# A nanobody against Acidiphilium cryptum RuvC

Target, the crossover junction endodeoxyribonuclease RuvC: MPIRARIIGIDPGLRFTGFGIIEADGNRLRHVADGVIATDGAAAVAERLHTLDAALARLLATYAPDHAAVEETYVNRNATATLKLGYARGVALLAPARAGIAVAEYGAKTVKRAVVGTGAAEKDQVALMVRRLLPGAAITRADAADALAVAICHAHHLATASRVPAA

Starting nanobody (VHH): EVQLVESGGGLVQAGGSLRLSCAASGSTISGVDLRWYRQAPGKQRELVASIFSTDRIRYVDSVKGRFTISRDNAENTLYLQMNSLKPEDTAVYYCWDVIRLSGSGNYWGQGTQVTVSS

Folding the sequences together gives this model.
């Protein structure tokens, strides 16, 4: 019978990290949960990373996903901001890996192409299509929508891999 | 997921004290990052205090020395002890988990009203 996969998508950020959890059954997608992890913006970076790590561990224990999908960090002109995003992304990769969960990474253009059909899609187009693809989701934040988009991207990757028989 | 219910608010004269409670269910608050927020009429909700999973604590400047955040793992309850209350502390107070689920955790609860009269 079709193999069902539970996927957590993560959109890392030091102040706000989006998460989205879906179940994929071949081409069928089902929303499980989505939301954000909010750190105390006035706390030291180490404290904010600890908050993120502990929160991710709670989500992984609660939802027990089979796969984690994390959006890749891009380099921008602000070296300090890029470094802090890298810290958050490191925690987002480590937490599921430590739990023994398969981790995949996707660039922003790849995620947009998987959800909207073009790598040049705007943020509001991505959020609209996420809502269309997951009709039970009550998404209120862009971070959560972006995280669900990453999870959908991974689900499409898994579906494509399963349609090409190993034989 | 953690379900949170606030209580303990009321009417109090300036200089008085109140202890707010935040009863948790659905899972333990031990090792969970939690916060108190408040919202005064016509204003945006603002952070008041944070208790981290490490039990480290942070307060906003306007309440330092007057408010104390704490948790009781045995009772699965977060507290906010408010001393030396001022009319400016009048607000609806909410407790908050750092994980905010869109379906159930995206909506603020009822909160608990604190009214400080002069």

The site spanned a target strand around D34–A38, the following loop containing D40, and a helix running through E47, H50, T51 and R58. In the starting design, CDR3 paired with the strand backbone, while CDR1 and CDR2 met the loop and helix.

All structures and binding effects here came from computation, not measurement. Numbering is sequential along each chain, and residues belong to the binder unless labelled as the target's. Each design was made from the baseline, the best design up to that point.

## The helix face and strand edge

For the S53P/S102L design, binding was expected to be much weaker than the baseline's. In CDR2, proline gave up serine's hydrogen bond to target H50 and lay against target A54. In CDR3, leucine kept the backbone pairing with target D34 and reached target G35 and R141, but lost the other hydrogen bond to D34. Either lost hydroxyl could have been responsible.

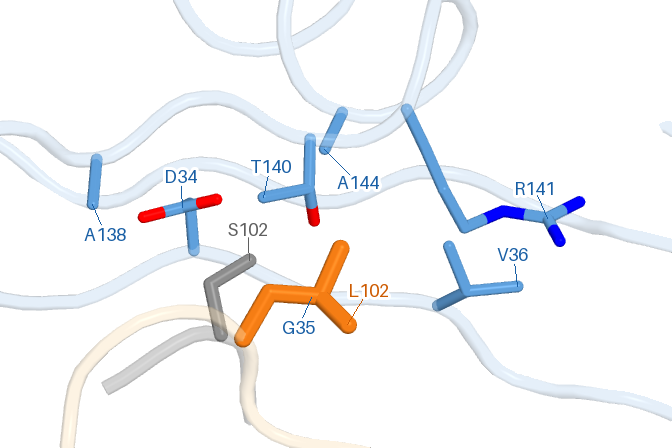
S102L near target D34, G35 and R141, with the old side chain gray, the new one orange and target residues blue. Dashes in these pictures mark polar contacts in a single prediction; the text goes by what most predictions agree on, which may be fewer bonds.

The predicted effect of S53Y was strongly unfavorable. Tyrosine rested against target H50 without serine's hydrogen bond. T54 also lost touch with that histidine, and S50 lost its bond to target D40, suggesting that the bulky ring displaced CDR2.

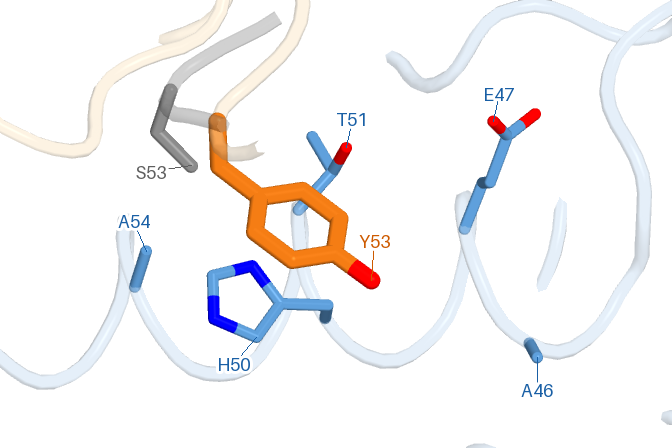
S53Y beside target H50, T51 and A54.

Given D33R, the binder was predicted to bind far worse. The CDR1 aspartate had sat against target T51 and hydrogen-bonded to it, whereas the variant could not be placed reliably on the target. A long, positive side chain probably could not replace that short acceptor.

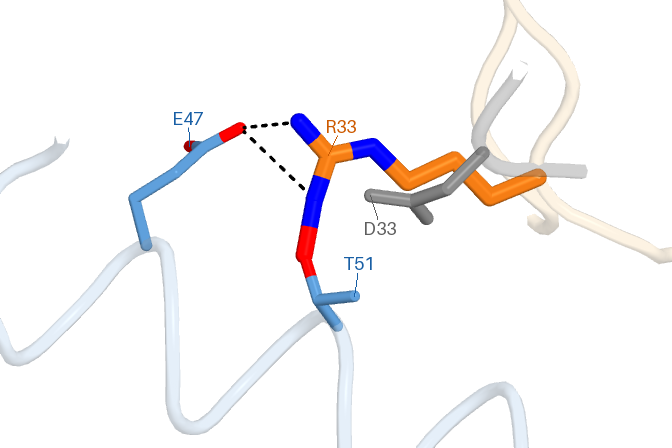
D33R with target E47 and T51.

## Around the target's A38–A43 stretch

For S50A, we expected much weaker binding. Removing this CDR2 hydroxyl removed a hydrogen bond to target D40. R35 also lost its bond to the target A38 backbone and its packing against target T39, and R58 left target A42. The serine may have helped organize its neighbors.

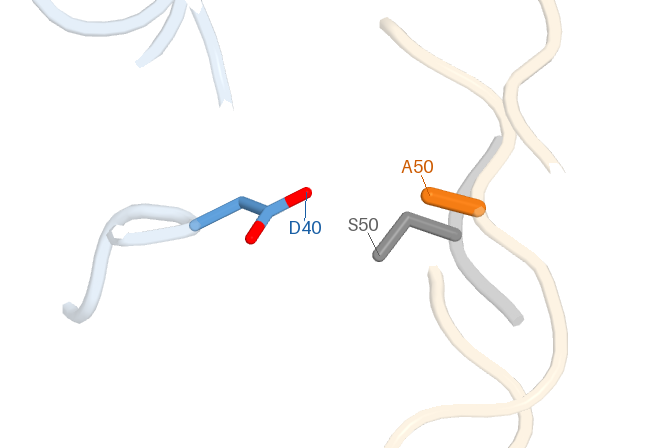
S50A opposite target D40.

V32L/R58S came out as strongly unfavorable for predicted binding. In CDR1, leucine met target R58 as valine had. In CDR2, serine only grazed target D40, where arginine had formed a salt bridge and lain along target A42 and A43. R35 and F52 shed contacts too. The visible losses clustered around position 58, but neither edit was tested alone.

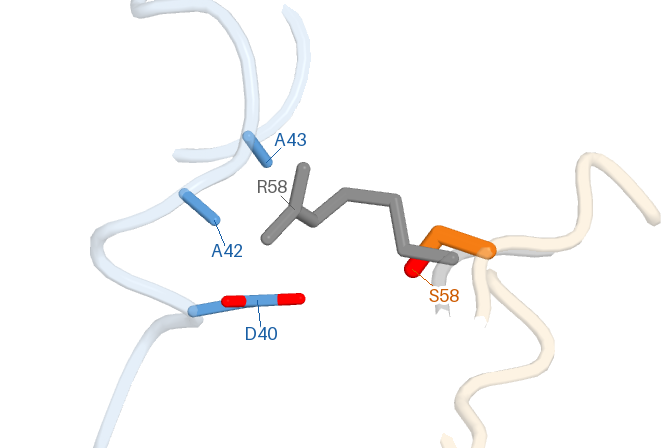
R58S with target D40, A42 and A43.

With V98I, the binder was predicted to bind far worse. This CDR3 residue kept both its backbone bond to target A38 and its contact with target T51. However, R35 drew away from target T39 and S50 lost its bond to target D40, so the extra methyl group may have nudged a tight fit.

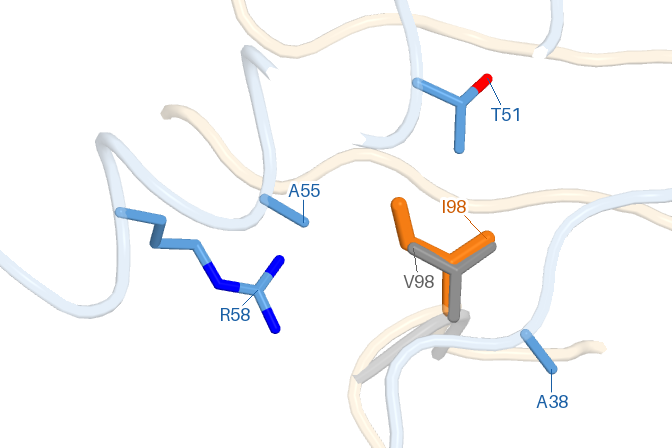
V98I among target A38, T51, A55 and R58.

The F52M/S102T design was expected to bind much more weakly than the baseline. The CDR2 phenylalanine had covered target D40, A43 and E47, while methionine touched only target E47 and H50, and the S50 bond to target D40 disappeared. Threonine preserved serine's bonds to target D34 and added contact with target I139. Loss of the ring was the more plausible cause, though it was not isolated.

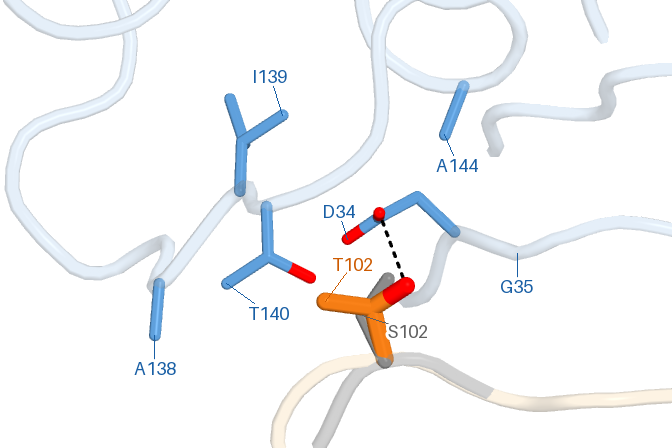
S102T near target D34, G35 and I139.

The modelled effect of R35T/R58T was strongly unfavorable, and no dependable binding arrangement emerged. In CDR1, R35 had hydrogen-bonded to the backbone of target A38 and T39, while R58 had paired with target D40. Two short threonines presumably lacked the reach to engage this loop.

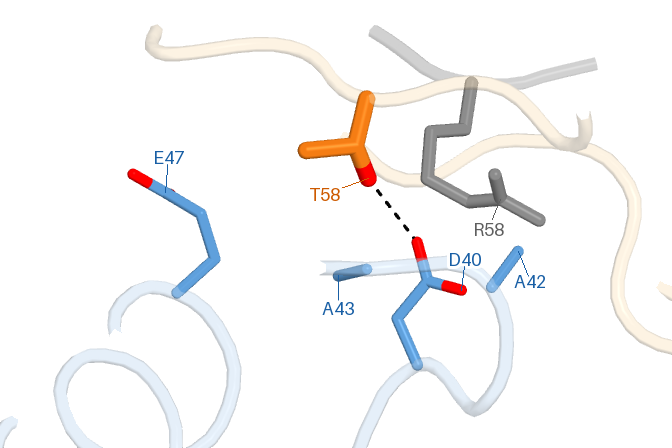
R58T with target D40, A42, A43 and E47.

## The CDR3 backbone and CDR2 flank

Given I57T/R100P, the binder was predicted to bind far worse, and its position on the target became uncertain. I57 in CDR2 had made no lasting target contact, but R100 in CDR3 had paired backbone to backbone with target V36. Proline has no amide hydrogen and restricts the backbone, so it could have disrupted that pairing.

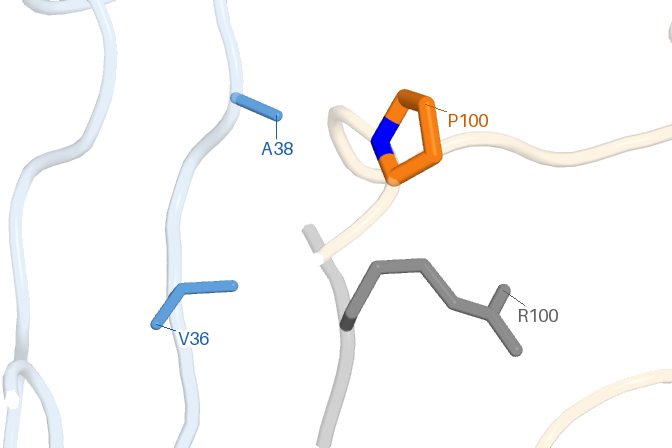
R100P near target V36 and A38, with the variant laid onto the earlier design's pose.

For T54V, binding was expected to be much weaker. Replacing this CDR2 hydroxyl with a methyl ended the contact with target H50. S50 lost its bond to target D40, although R58 gained a salt bridge to target E47. Since the two side chains are similar in shape, polarity probably mattered.

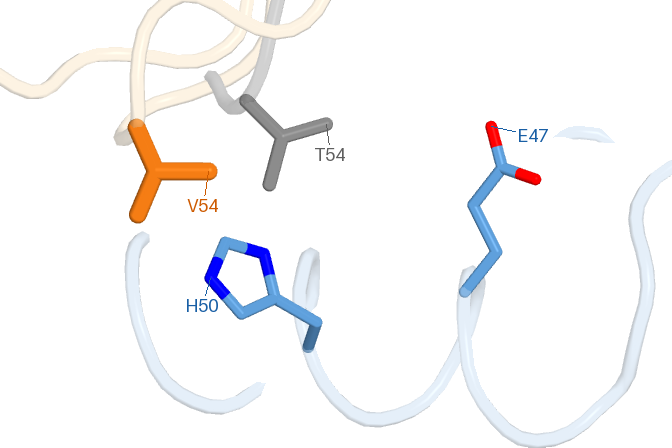
T54V beside target E47 and H50.

On its own, I57T was unfavorable for predicted binding. Neither side chain steadily touched the target, yet S50 lost its bond to target D40 and R58 left target A43. Isoleucine may have supported CDR2 from behind. The milder result suggested that R100P had added to the penalty in the earlier pair.

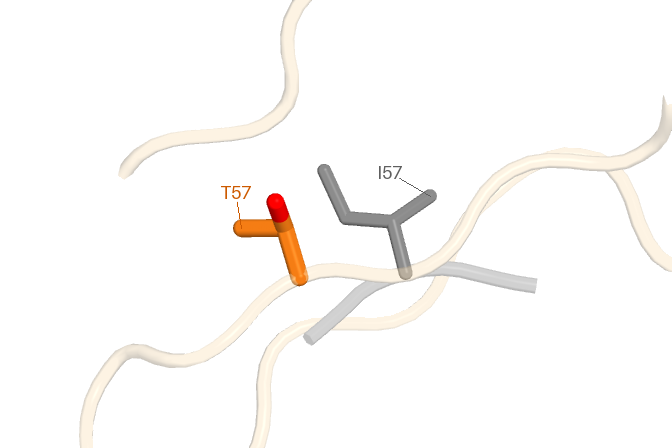
I57T, with no target residue close enough to be drawn.

## Target D40 and the far end of the helix

With F52Y/R58H, the binder was predicted to bind better. Tyrosine kept the ring against target D40 and E47 and added a hydrogen bond to D40, while histidine gave up arginine's salt bridge and made no stable contact. New hydrogen bonds linked the T28 backbone to target R58 and S53 to the target T51 backbone. The S50 bond to target D40 and R35's hold on target A38 and T39 were lost.

Tyrosine may have taken over as the partner of target D40, but the gain could only be assigned to the pair. Both edits were carried forward into the new baseline.

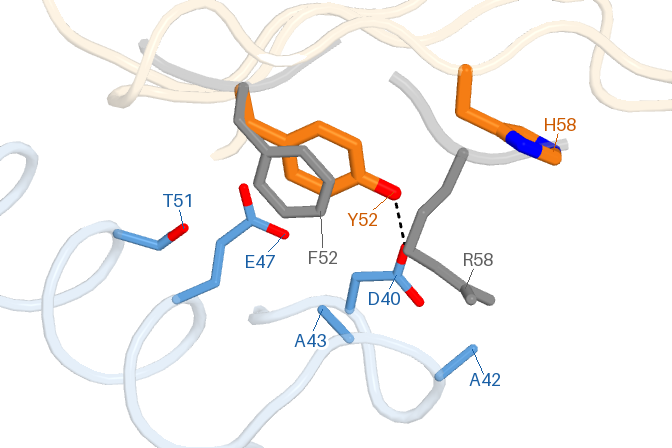
F52Y/R58H with target D40, A42, A43, E47 and T51.

Adding S27W was expected to strengthen binding over that baseline. The CDR1 serine had hydrogen-bonded to target R58, whereas tryptophan lay against both target R58 and T62. I99 lost its contact with that arginine. An indole offers a broad surface for an arginine side chain, which probably outweighed these losses. S27W joined the baseline.

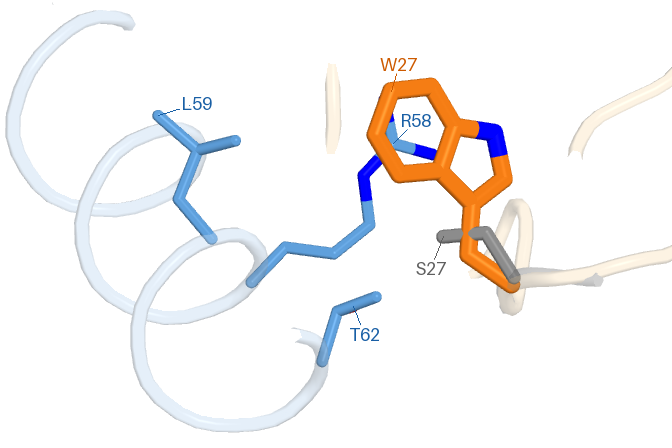
S27W near target R58, L59 and T62.

## The polar center of the site

T54R had a strongly unfavorable predicted effect. In this baseline, threonine hydrogen-bonded to target E47 and touched target H50. Arginine kept only the histidine contact and formed no salt bridge with the glutamate, although I99 regained target R58. Together with T54V, this suggested a preference for a short side chain bearing a hydroxyl.

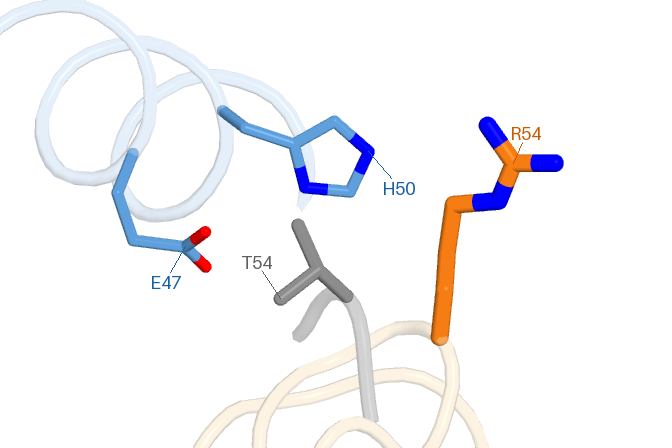
T54R beside target E47 and H50.

Given R35N, the binder was predicted to bind far worse. Arginine by then only brushed target A38, T39 and D40, and asparagine made no consistent contact. Y52 lost its bond to target D40 and T28 its bond to target R58, while V98 and I99 gained helix contacts. R35 may have helped position its neighbors despite its faint direct role.

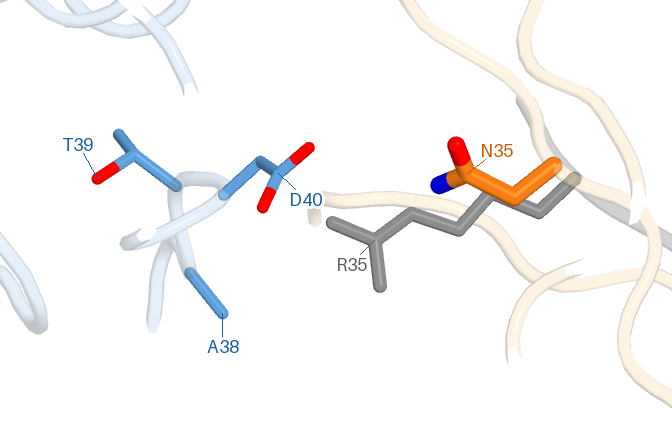
R35N with target A38, T39 and D40.

For S53D, we expected much weaker binding. Aspartate still hydrogen-bonded to target H50 but lost serine's bond to the target T51 backbone. V98 and I99 again gained helix contacts, but Y52 lost its packing on target E47, R56 its salt bridge to that residue, and T54 its contact with target H50. A negative charge near the glutamate may have unsettled CDR2. Like proline and tyrosine, aspartate could not supply a small, neutral hydroxyl.

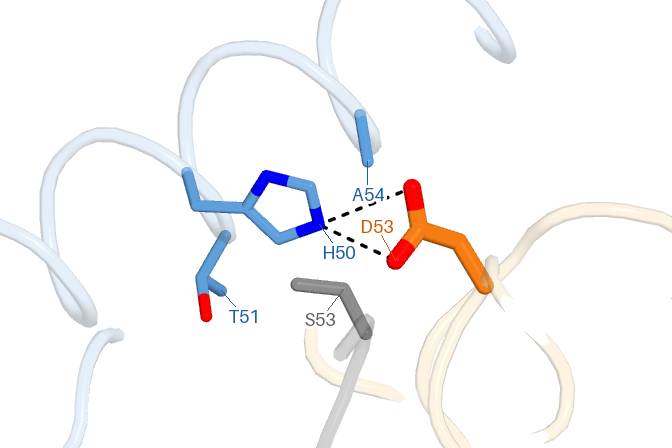
S53D beside target H50, T51 and A54.

## The complex as a whole

The best design carried S27W/F52Y/R58H. It was predicted to bind far better than the starting nanobody, with a confidently modelled interface.

Final sequence: EVQLVESGGGLVQAGGSLRLSCAASGWTISGVDLRWYRQAPGKQRELVASIYSTDRIHYVDSVKGRFTISRDNAENTLYLQMNSLKPEDTAVYYCWDVIRLSGSGNYWGQGTQVTVSS

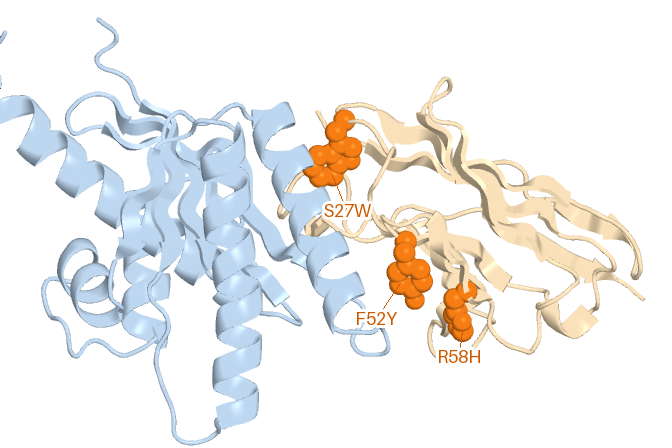
The whole final complex, with the target pale blue, the binder pale orange and side chains that differ from the start as orange spheres.

## What this target wants

Along the target strand, the predictions favored a CDR3 with V98, R100 and S102 pairing backbone to backbone with target A38, V36 and D34. Hydrophobic I99 and L101 covered target F19, and D97 formed a salt bridge with target R58, though those three positions were never varied.

On the helix, they favored a large aromatic at 27 against target R58 and T62, aspartate at 33 facing target T51, and small hydroxyl side chains at 53 and 54 near target H50 and E47. R56 supplied a salt bridge to that glutamate. At target D40, the preferred arrangement was tyrosine at 52, accompanied by histidine at 58.

The predictions argued against bulk or charge at 53 and 54, arginine at 33, enlarging V98 and, less directly, proline in the paired CDR3 strand. They also favored retaining R35, S50 and I57, although none had a prominent target contact in the final model, and S50 and I57 were varied only in the starting design.